A phenylalanine at the end of a helix marks this site on the target, a pentatricopeptide repeat-containing protein from the 50 kb inversion clade of plants. The binder is a helical miniprotein of 70 residues. All structures and binding effects described here are computed, and none is measured.

The target sequence is: MNEQVQPNPVTFLSLLSACSHSGLVTEGCNIFYSMKWGFGIEPGLDHHTCMVDLLGRNGMLNEALAIILKMIVLPDSRIWGALLSASRVYGNRRFGEYAAERLLELEPHNAGYYTLLSNIKASVGSWNEVEELRRMMSEKDLKKKPGWSCIEVNGVIQGFVSGDISHTESEELGLLHGVGESI

The starting binder is: DDKEISKYLGEKLESLIEKYKNSKDPDEKERIKEQFLQVLGEYAKLAKKTKDFDITDAVKFFNKFIKVQR

Computed backbone of the complex, before any changes:
Amino acid sequence: MNEQVQPNPVTFLSLLSACSHSGLVTEGCNIFYSMKWGFGIEPGLDHHTCMVDLLGRNGMLNEALAIILKMIVLPDSRIWGALLSASRVYGNRRFGEYAAERLLELEPHNAGYYTLLSNIKASVGSWNEVEELRRMMSEKDLKKKPGWSCIEVNGVIQGFVSGDISHTESEELGLLHGVGESI
Amino acid sequence: DDKEISKYLGEKLESLIEKYKNSKDPDEKERIKEQFLQVLGEYAKLAKKTKDFDITDAVKFFNKFIKVQR
């Protein structure tokens, strides 16, 4: 009579997705936490990713990270990418850096993540870490992509720099960088 | 008629919320909770299929149920 009655995890995902697209943060949180504590259904990776998207779209980056850190299943590149994307939108360098580091741990041969992280650390003068990242790239023989996706990296860098008042003049530096010798 | 089915399911959801609120029997409350989730799943499926009404109405029903669970 009741063996098929439990809610389909897809139903909860549909509800969470609706909350994310409508900006219903309180409602989404209520649904998400009630899955386990009200209905005995462990939220999956998709449900956690939807919560990160909801919270990230609303600038709640600390709360989004907390979702990731508390999940029982292992985070993957998709959910860390969601945090990175939200961090870029809100210009939060620290969360972007943290997410990029987790992505690099998951994909240690992804030259793009090394380049992205190196550029973030260079933008704040962390030159020891820049050199360490470059050394790690060399050890893994990743230097053979000199034309790495500048649009991808520049988009992230410009997002973080735009959120930093001390770098208001970064547009002038961007003009110098765009002289065309560095690609 | 998907519009009539939607109305029926919504009325059923409201009825189940009220029954849950007024029940004092833990076993009955658990049965009502299971029925509510089943009907809500059908409501959400219909909402996605027809595009005639907003799936956020399903969110509203869910929140009403959680509120009376306390």
């Amino acid at each position: 009579m009741n063996e098929q009655v439990q809610p389909n995890p897809v139903t909860f995902l549909s509800l969470l997705s609706a909350c994310s697209h409508s900006g219903l943060v309180t409602e989404g949180c209520n649904i998400f936490y009630s899955m386990k504590w009200g209905f005995g259904i462990e939220p999956g990776l998709d449900h956690h990713t939807c919560m990160v998207d909801l919270l990230g779209r609303n600038g709640m980056l600390n709360e989004a990270l907390a979702i990731i850190l508390k999940m029982i299943v292992l985070p993957d590149s998709r959910i860390w990418g969601a945090l990175l994307s939200a961090s870029r939108v809100y210009g939060n360098r620290r969360f972007g850096e943290y997410a990029a580091e987790r992505l690099l741990e998951l994909e240690p041969h992804n030259a793009g993540y090394y380049t992205l992280l190196s550029n973030i650390k260079a933008s704040v003068g962390s030159w020891n870490e820049v050199e360490e990242l470059r050394r790690m790239m060399s050890e893994k023989d990743l230097k053979k992509k000199p034309g790495w996706s500048c649009i991808e990296v520049n988009g992230v860098i410009q997002g973080f720099v735009s959120g930093d008042i001390s770098h208001t003049e970064s547009e002038e530096l961007g003009l110098l960088h765009g002289v065309g010798e560095s690609i | 008629d998907d519009k009539e089915i939607s109305k029926y399911l919504g009325e059923k959801l409201e009825s189940l919320i009220e029954k849950y609120k007024n029940s004092k029997d833990p076993d009955e409350k658990e049965r009502i909770k299971e029925q509510f989730l089943q009907v809500l799943g059908e409501y959400a499926k219909l909402a996605k299929k027809t595009k005639d009404f907003d799936i956020t109405d399903a969110v509203k029903f869910f929140n009403k149920f959680i509120k009376v669970q306390r």

That phenylalanine is target F39, and at the outset it touches K33 and L37 on the binder's second helix and F62, F65 and I66 on its third. Each mutant is made from the parent sequence, meaning the best binder so far, and is compared with it.

Were the binder to carry D52A, at a loop position with no lasting target contact, how would it fare? It is predicted to bind better than the starting design, so D52A is carried forward. A52 makes no lasting contact either, which leaves the gain unexplained by the interface. Removing a charge may suit the loop between the two binding helices.

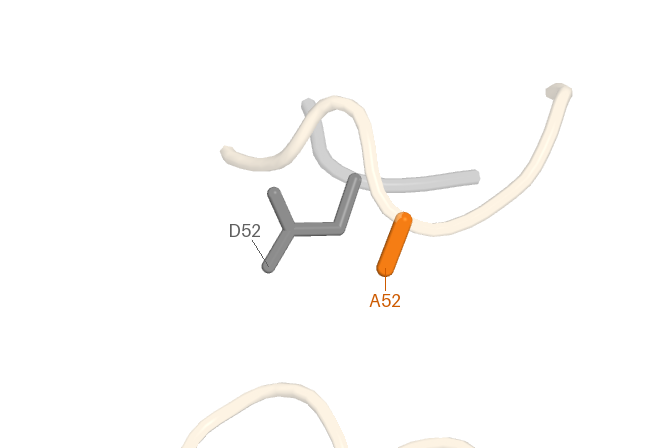
D52A is shown with the old side chain gray and the new one orange; target residues, blue in the close-ups, are too distant to be drawn here. These views use one predicted model apiece and draw its polar contacts as dashes; some don't hold up in repeat predictions, and the text doesn't count them.

Binder I55 rests on target A18, while I66 grazes target S34 and F39. With I55V and I66E, would the binder hold on more firmly? No, the predicted hold is less firm, and the parent sequence stays. V55 still meets A18, E66 hydrogen-bonds to S34, and the second helix gains contacts with target T11 and L15. These additions may not repay a smaller side chain at one position and a charge near nonpolar surface at the other, though the two effects cannot be separated.

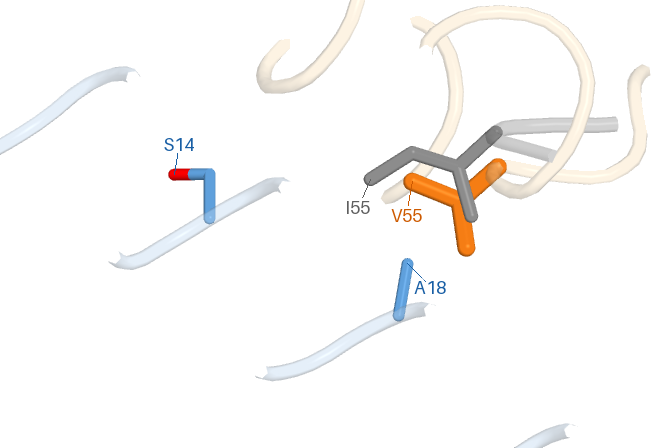
I55V is shown beside target S14 and A18.

Does L37E, which replaces a leucine lying against target N8, F12 and F39, alter recognition of the target? Yes, predicted recognition is severely compromised, and the mutation is dropped. The mutant cannot be placed reliably on the target, so there are no new contacts to read. A carboxylate would probably pay heavily for shedding water beside two aromatic rings.

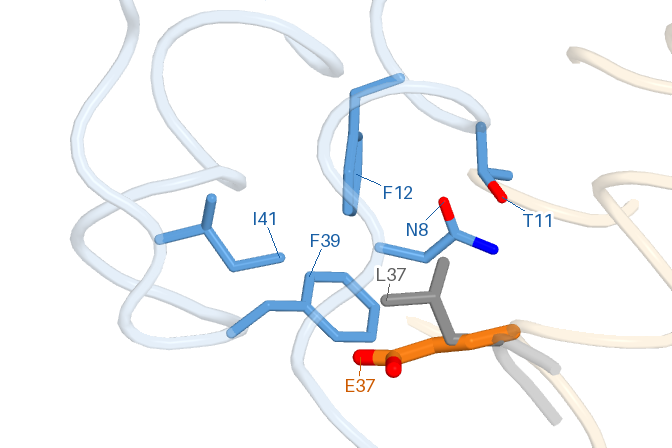
L37E is shown with target N8, T11, F12, F39 and I41.

Do L37M and K49Y together weaken or strengthen the grip? The first replaces that same leucine, and the second a lysine with no persistent target contact. The pair is predicted to strengthen it, and both enter the parent sequence. M37 keeps target N8, F12 and F39 and adds T11, while Y49 finds no stable partner. A longer, flexible, still nonpolar side chain plausibly fits this patch better, although Y49 could contribute indirectly.

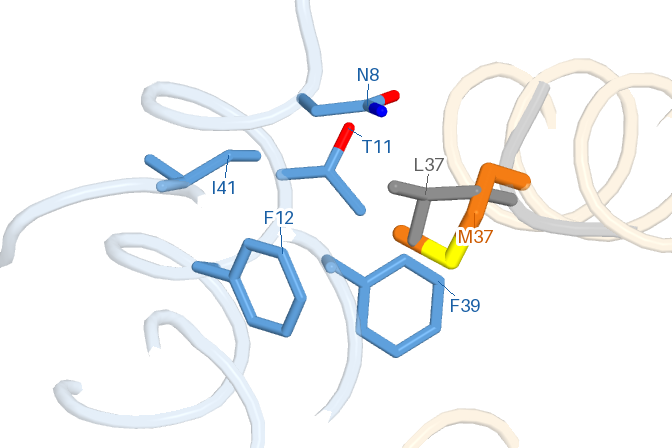
L37M is shown among target N8, T11, F12, F39 and I41.

Binder K33 lies against target F39 and hydrogen-bonds to the backbone of target G38. Should K33Y worry us or encourage us? It should worry us: binding is predicted to worsen greatly, so lysine stays. Y33 keeps F39 but bonds to target N8 in place of G38. Binder A44 gains target S14 and L15 and M37 gains a backbone hydrogen bond to T11, yet M37 loses F39 and binder V59 loses target C19. The bond to G38 may help seat the whole interface.

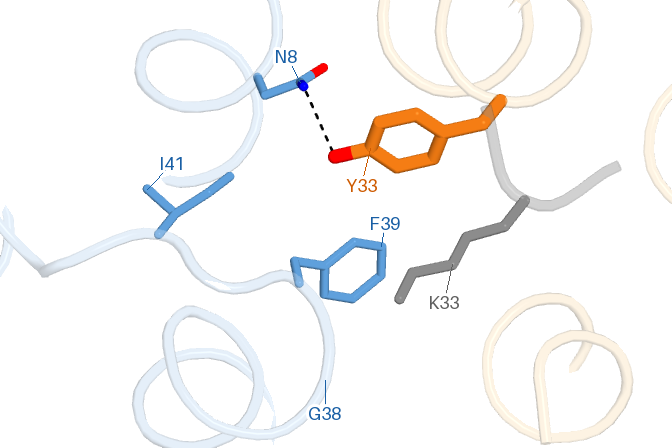
K33Y is shown with target N8, G38, F39 and I41.

What is the verdict on K33Y combined with V59I, which also replaces a valine nestled among target L15, C19, E27 and I31? It is unfavourable, with weaker predicted binding, and neither mutation is kept. The binder shifts, leaving Y33 on target F39 without the G38 bond and I59 touching only E27 and I31. The setback is smaller than with K33Y alone, so isoleucine may help in this altered arrangement, but the contacts do not show how.

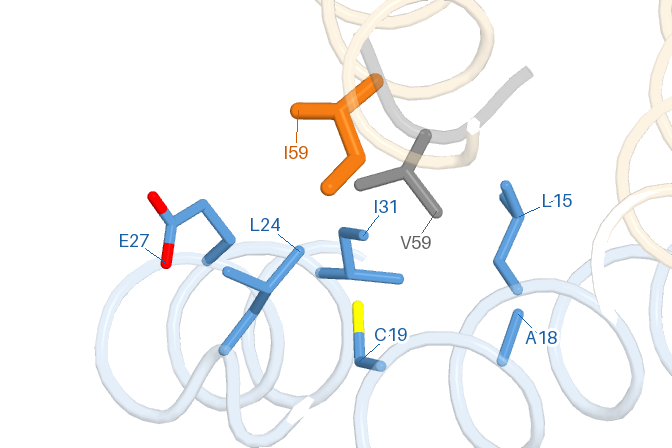
V59I is shown among target L15, A18, C19, L24, E27 and I31.

How would the binder fare with K33I and Q38N, replacing the lysine on target G38 and F39 and a glutamine with no regular partner? It is expected to fare far worse than the parent sequence, which stands. I33 only brushes F39, and N38 remains unengaged. Binder F65 also loses F39, and M37 trades target N8 for P7. Isoleucine lacks the reach and hydrogen-bonding tip of lysine, a likely cause, though asparagine may also weaken the helix.

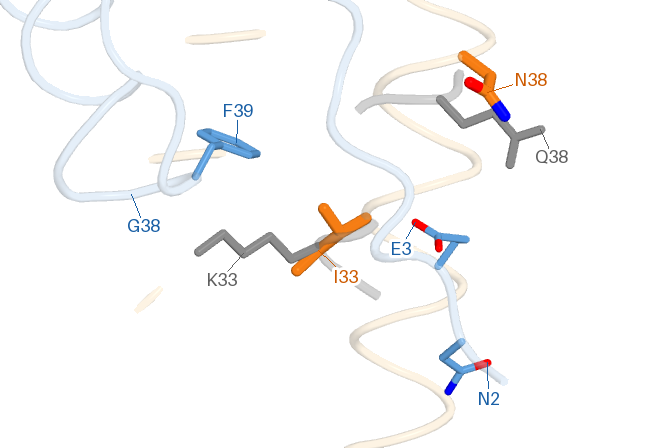
K33I and Q38N are shown with target N2, E3, G38 and F39.

Binder N63 lightly touches target E27 and N30. Would N63D give a firmer hold? No, the modelled hold is less firm, and asparagine is retained. D63 touches the same two residues just as lightly. Because the shape hardly changes, the likely difficulty is the new negative charge next to the carboxylate of E27.

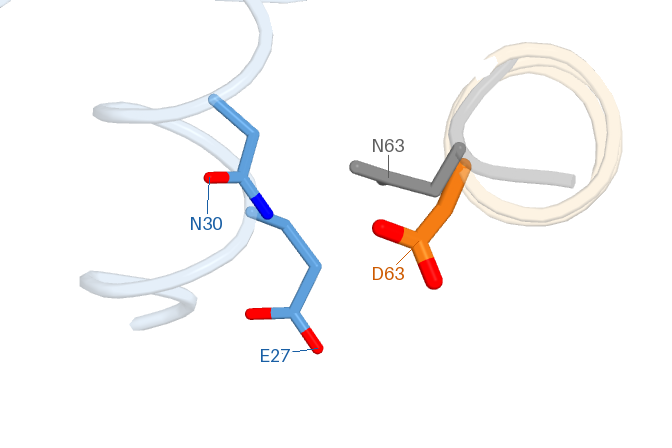
N63D is shown beside target E27 and N30.

Does E34H, at a second-helix position with no sustained target contact, affect recognition? No, predicted recognition is about the same, and the parent sequence is unchanged. H34 just reaches target Q6, and such a glancing touch at the rim probably buries too little surface to matter.

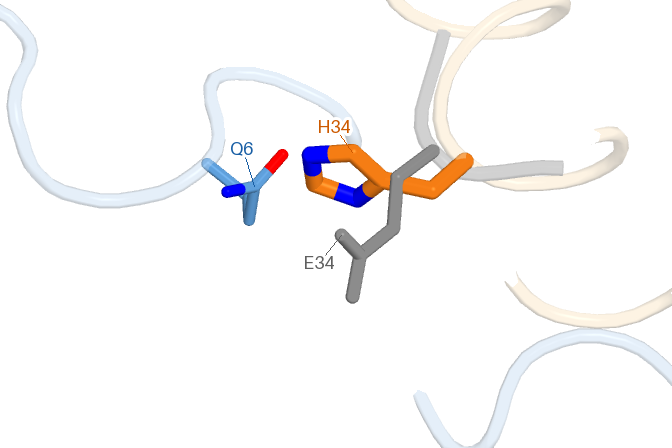
E34H is shown beside target Q6.

Do K33Q and Q38L loosen or tighten the grip? Again the lysine starts on target G38 and F39, and the glutamine has no regular partner. The pair is predicted to loosen it and is set aside. Q33 preserves the packing on F39 and L38 reaches target Q6, but the G38 hydrogen bond is gone. Every replacement of K33 shares that loss, which suggests that touching F39 is only part of the lysine's job.

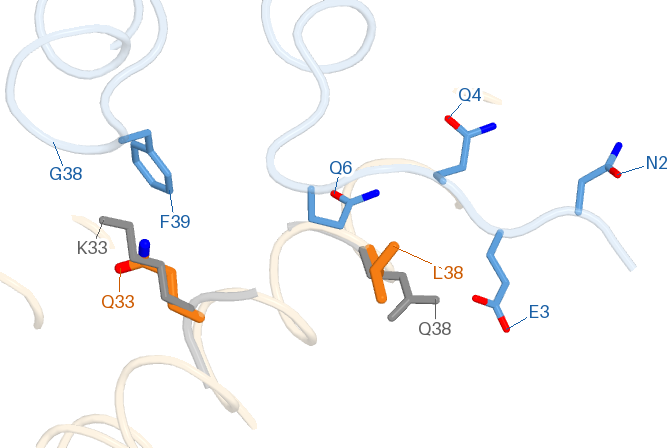
K33Q and Q38L are shown with target N2, E3, Q4, Q6, G38 and F39.

Binder F62 sits among target F12, L15, I31, S34 and F39, and binder F65 also leans on F39. Are F62K and F65Y cause for concern or for hope? For concern: predicted binding is far worse, and both are discarded. No trustworthy bound arrangement emerges. Putting a charge into the nonpolar centre of the site is the likeliest reason, although this mutant does not isolate it from the added hydroxyl at position 65.

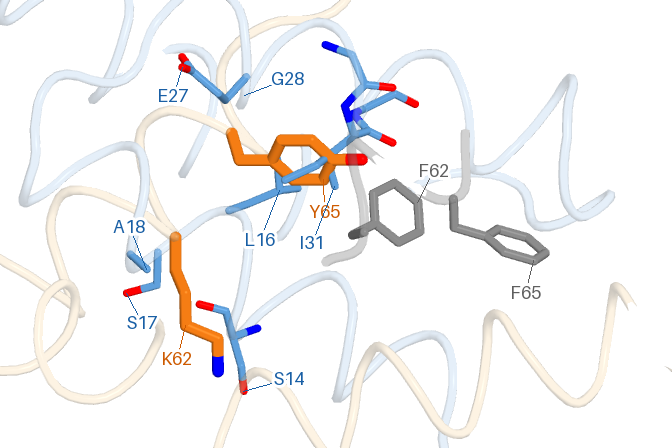
F62K and F65Y, laid onto the pose of the parent sequence, are shown with target S14, L16, S17, A18, E27, G28, N30, I31 and F32.

What is the verdict on V59L, where the valine meets target L15, C19, E27 and I31? It is strongly unfavourable, with much weaker computed binding, so valine stays. L59 keeps the other partners but loses L15, and binder E34 picks up target V5. Leucine is larger and branches farther from the backbone, so it probably fits this hollow poorly despite being nonpolar.

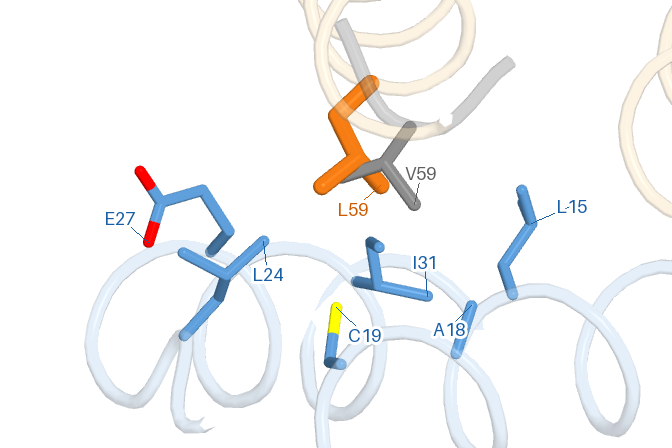
V59L is shown among target L15, A18, C19, L24, E27 and I31.

Binder N63 skims target E27 and N30, and I66 now rests on target S34. Were the binder to carry N63R and I66Y, how would it compare? It is predicted to do far worse than the parent sequence, and neither mutation survives. R63 forms a salt bridge with E27 and Y66 still meets S34, so the contacts do not explain the loss. An exposed salt bridge often earns little, and either bulky side chain could be awkward here.

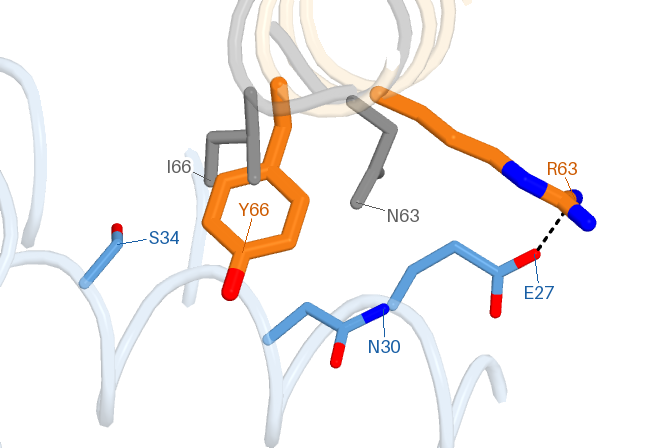
I66Y and N63R are shown with target E27, N30 and S34.

Would F65Y alone, adding a hydroxyl to a ring that leans on target F39, make the binder hold more firmly? No, it is expected to hold less firmly, and the mutation is not kept. Y65 has no stable target contact, and the binder shifts. K33 loses target G38 and F39, M37 leaves target N8 for V5 and P7, and A44 reaches target V10. The hydroxyl may be hard to accommodate in the original arrangement, with effects that spread to the neighbouring helix.

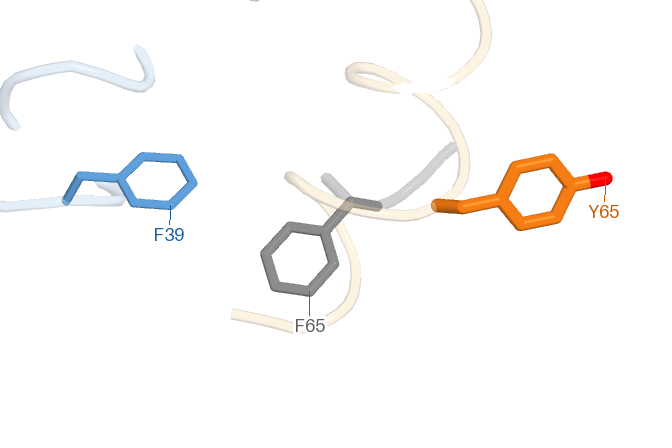
F65Y is shown beside target F39.

Do M37L and Q38S change recognition, given that the methionine touches target N8, T11, F12 and F39 and the glutamine has no lasting contact? Yes, modelled recognition is badly compromised, and the parent sequence stands. L37 loses T11 while keeping the rest, and S38 has no stable partner. This fits a preference for methionine's reach, but one lost contact hardly accounts for so large a drop, and the serine's share is unknown.

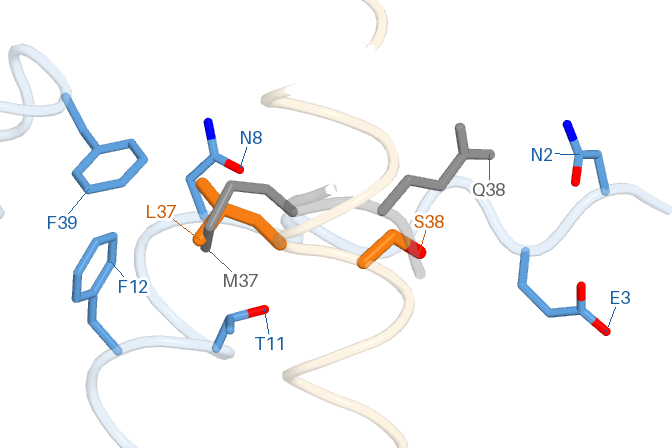
M37L and Q38S are shown with target N2, E3, N8, T11, F12 and F39.

Do N63G and F65Y strengthen or weaken the grip, with the asparagine grazing target E27 and N30 and the phenylalanine on target F39? They are predicted to weaken it greatly, and both are rejected. The mutant has no dependable placement on the target. Since F65Y alone does less harm, glycine appears to add to the damage, perhaps by loosening the third helix right beside binder F62.

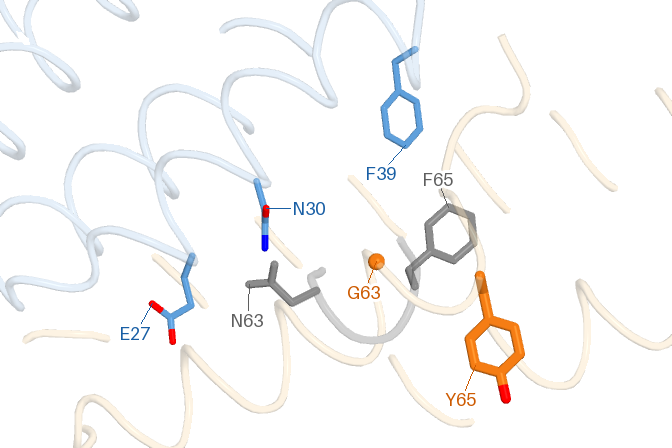
N63G and F65Y are shown with target E27, N30 and F39.

Binder Q38 has no persistent contact, and Q69 only brushes target G38 and F39. Should Q38S with Q69M worry us or encourage us? It should encourage us: binding is predicted to improve, and both mutations are carried forward. S38 stays unengaged, while M69 settles against target W37, G38 and F39. Binder I66 gains target N30 and W37, and R70 also reaches W37, although binder F65 loses F39. Methionine probably covers this aromatic edge better than a polar amide does, but neither mutation is tested alone.

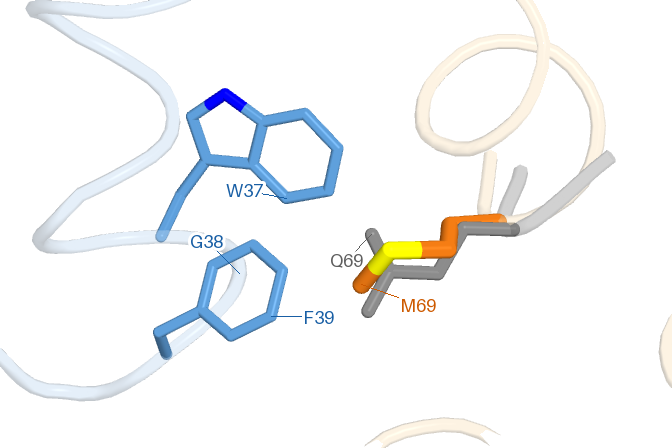
Q69M is shown with target W37, G38 and F39.

This last mutant is the best design overall. It carries L37M, Q38S, K49Y, D52A and Q69M, has a confidently modelled interface, and is predicted to bind far better than the starting binder.

Its sequence is: DDKEISKYLGEKLESLIEKYKNSKDPDEKERIKEQFMSVLGEYAKLAKYTKAFDITDAVKFFNKFIKVMR

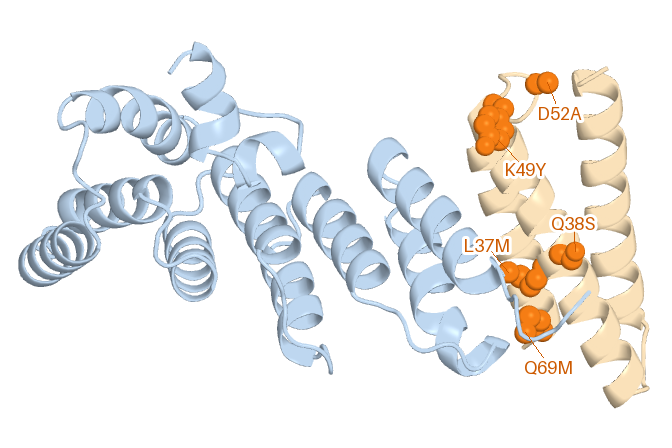
The final complex is shown with the target pale blue, the binder pale orange, and the side chains that differ from the start as orange spheres.

For this target, the predictions favor a closely fitted nonpolar face spread across two binder helices. At its centre they favor keeping phenylalanine at 62, against target F12, L15, I31, S34 and F39, and compact valine at 59, with I55 covering target A18. Around target F39 they favor long, flexible side chains: methionine at 37 reaching target T11, methionine at 69 reaching target W37, and lysine at 33 bonding to the backbone of target G38. The support for both methionines comes from paired mutations. They also favor leaving binder N63, F65 and I66 in place, with the neutral amide of N63 ending up hydrogen-bonded to target N30, and they prefer alanine to aspartate in the loop at 52.

The predictions disfavor charge at binder positions 37 and probably 62, an acid at 63 beside target E27, leucine at 59, tyrosine at 65, and probably glycine within the third helix. New hydrogen bonds and salt bridges appear in several mutants with weaker predicted binding, so an added contact seems most useful when the central packing and the bond from binder K33 stay intact.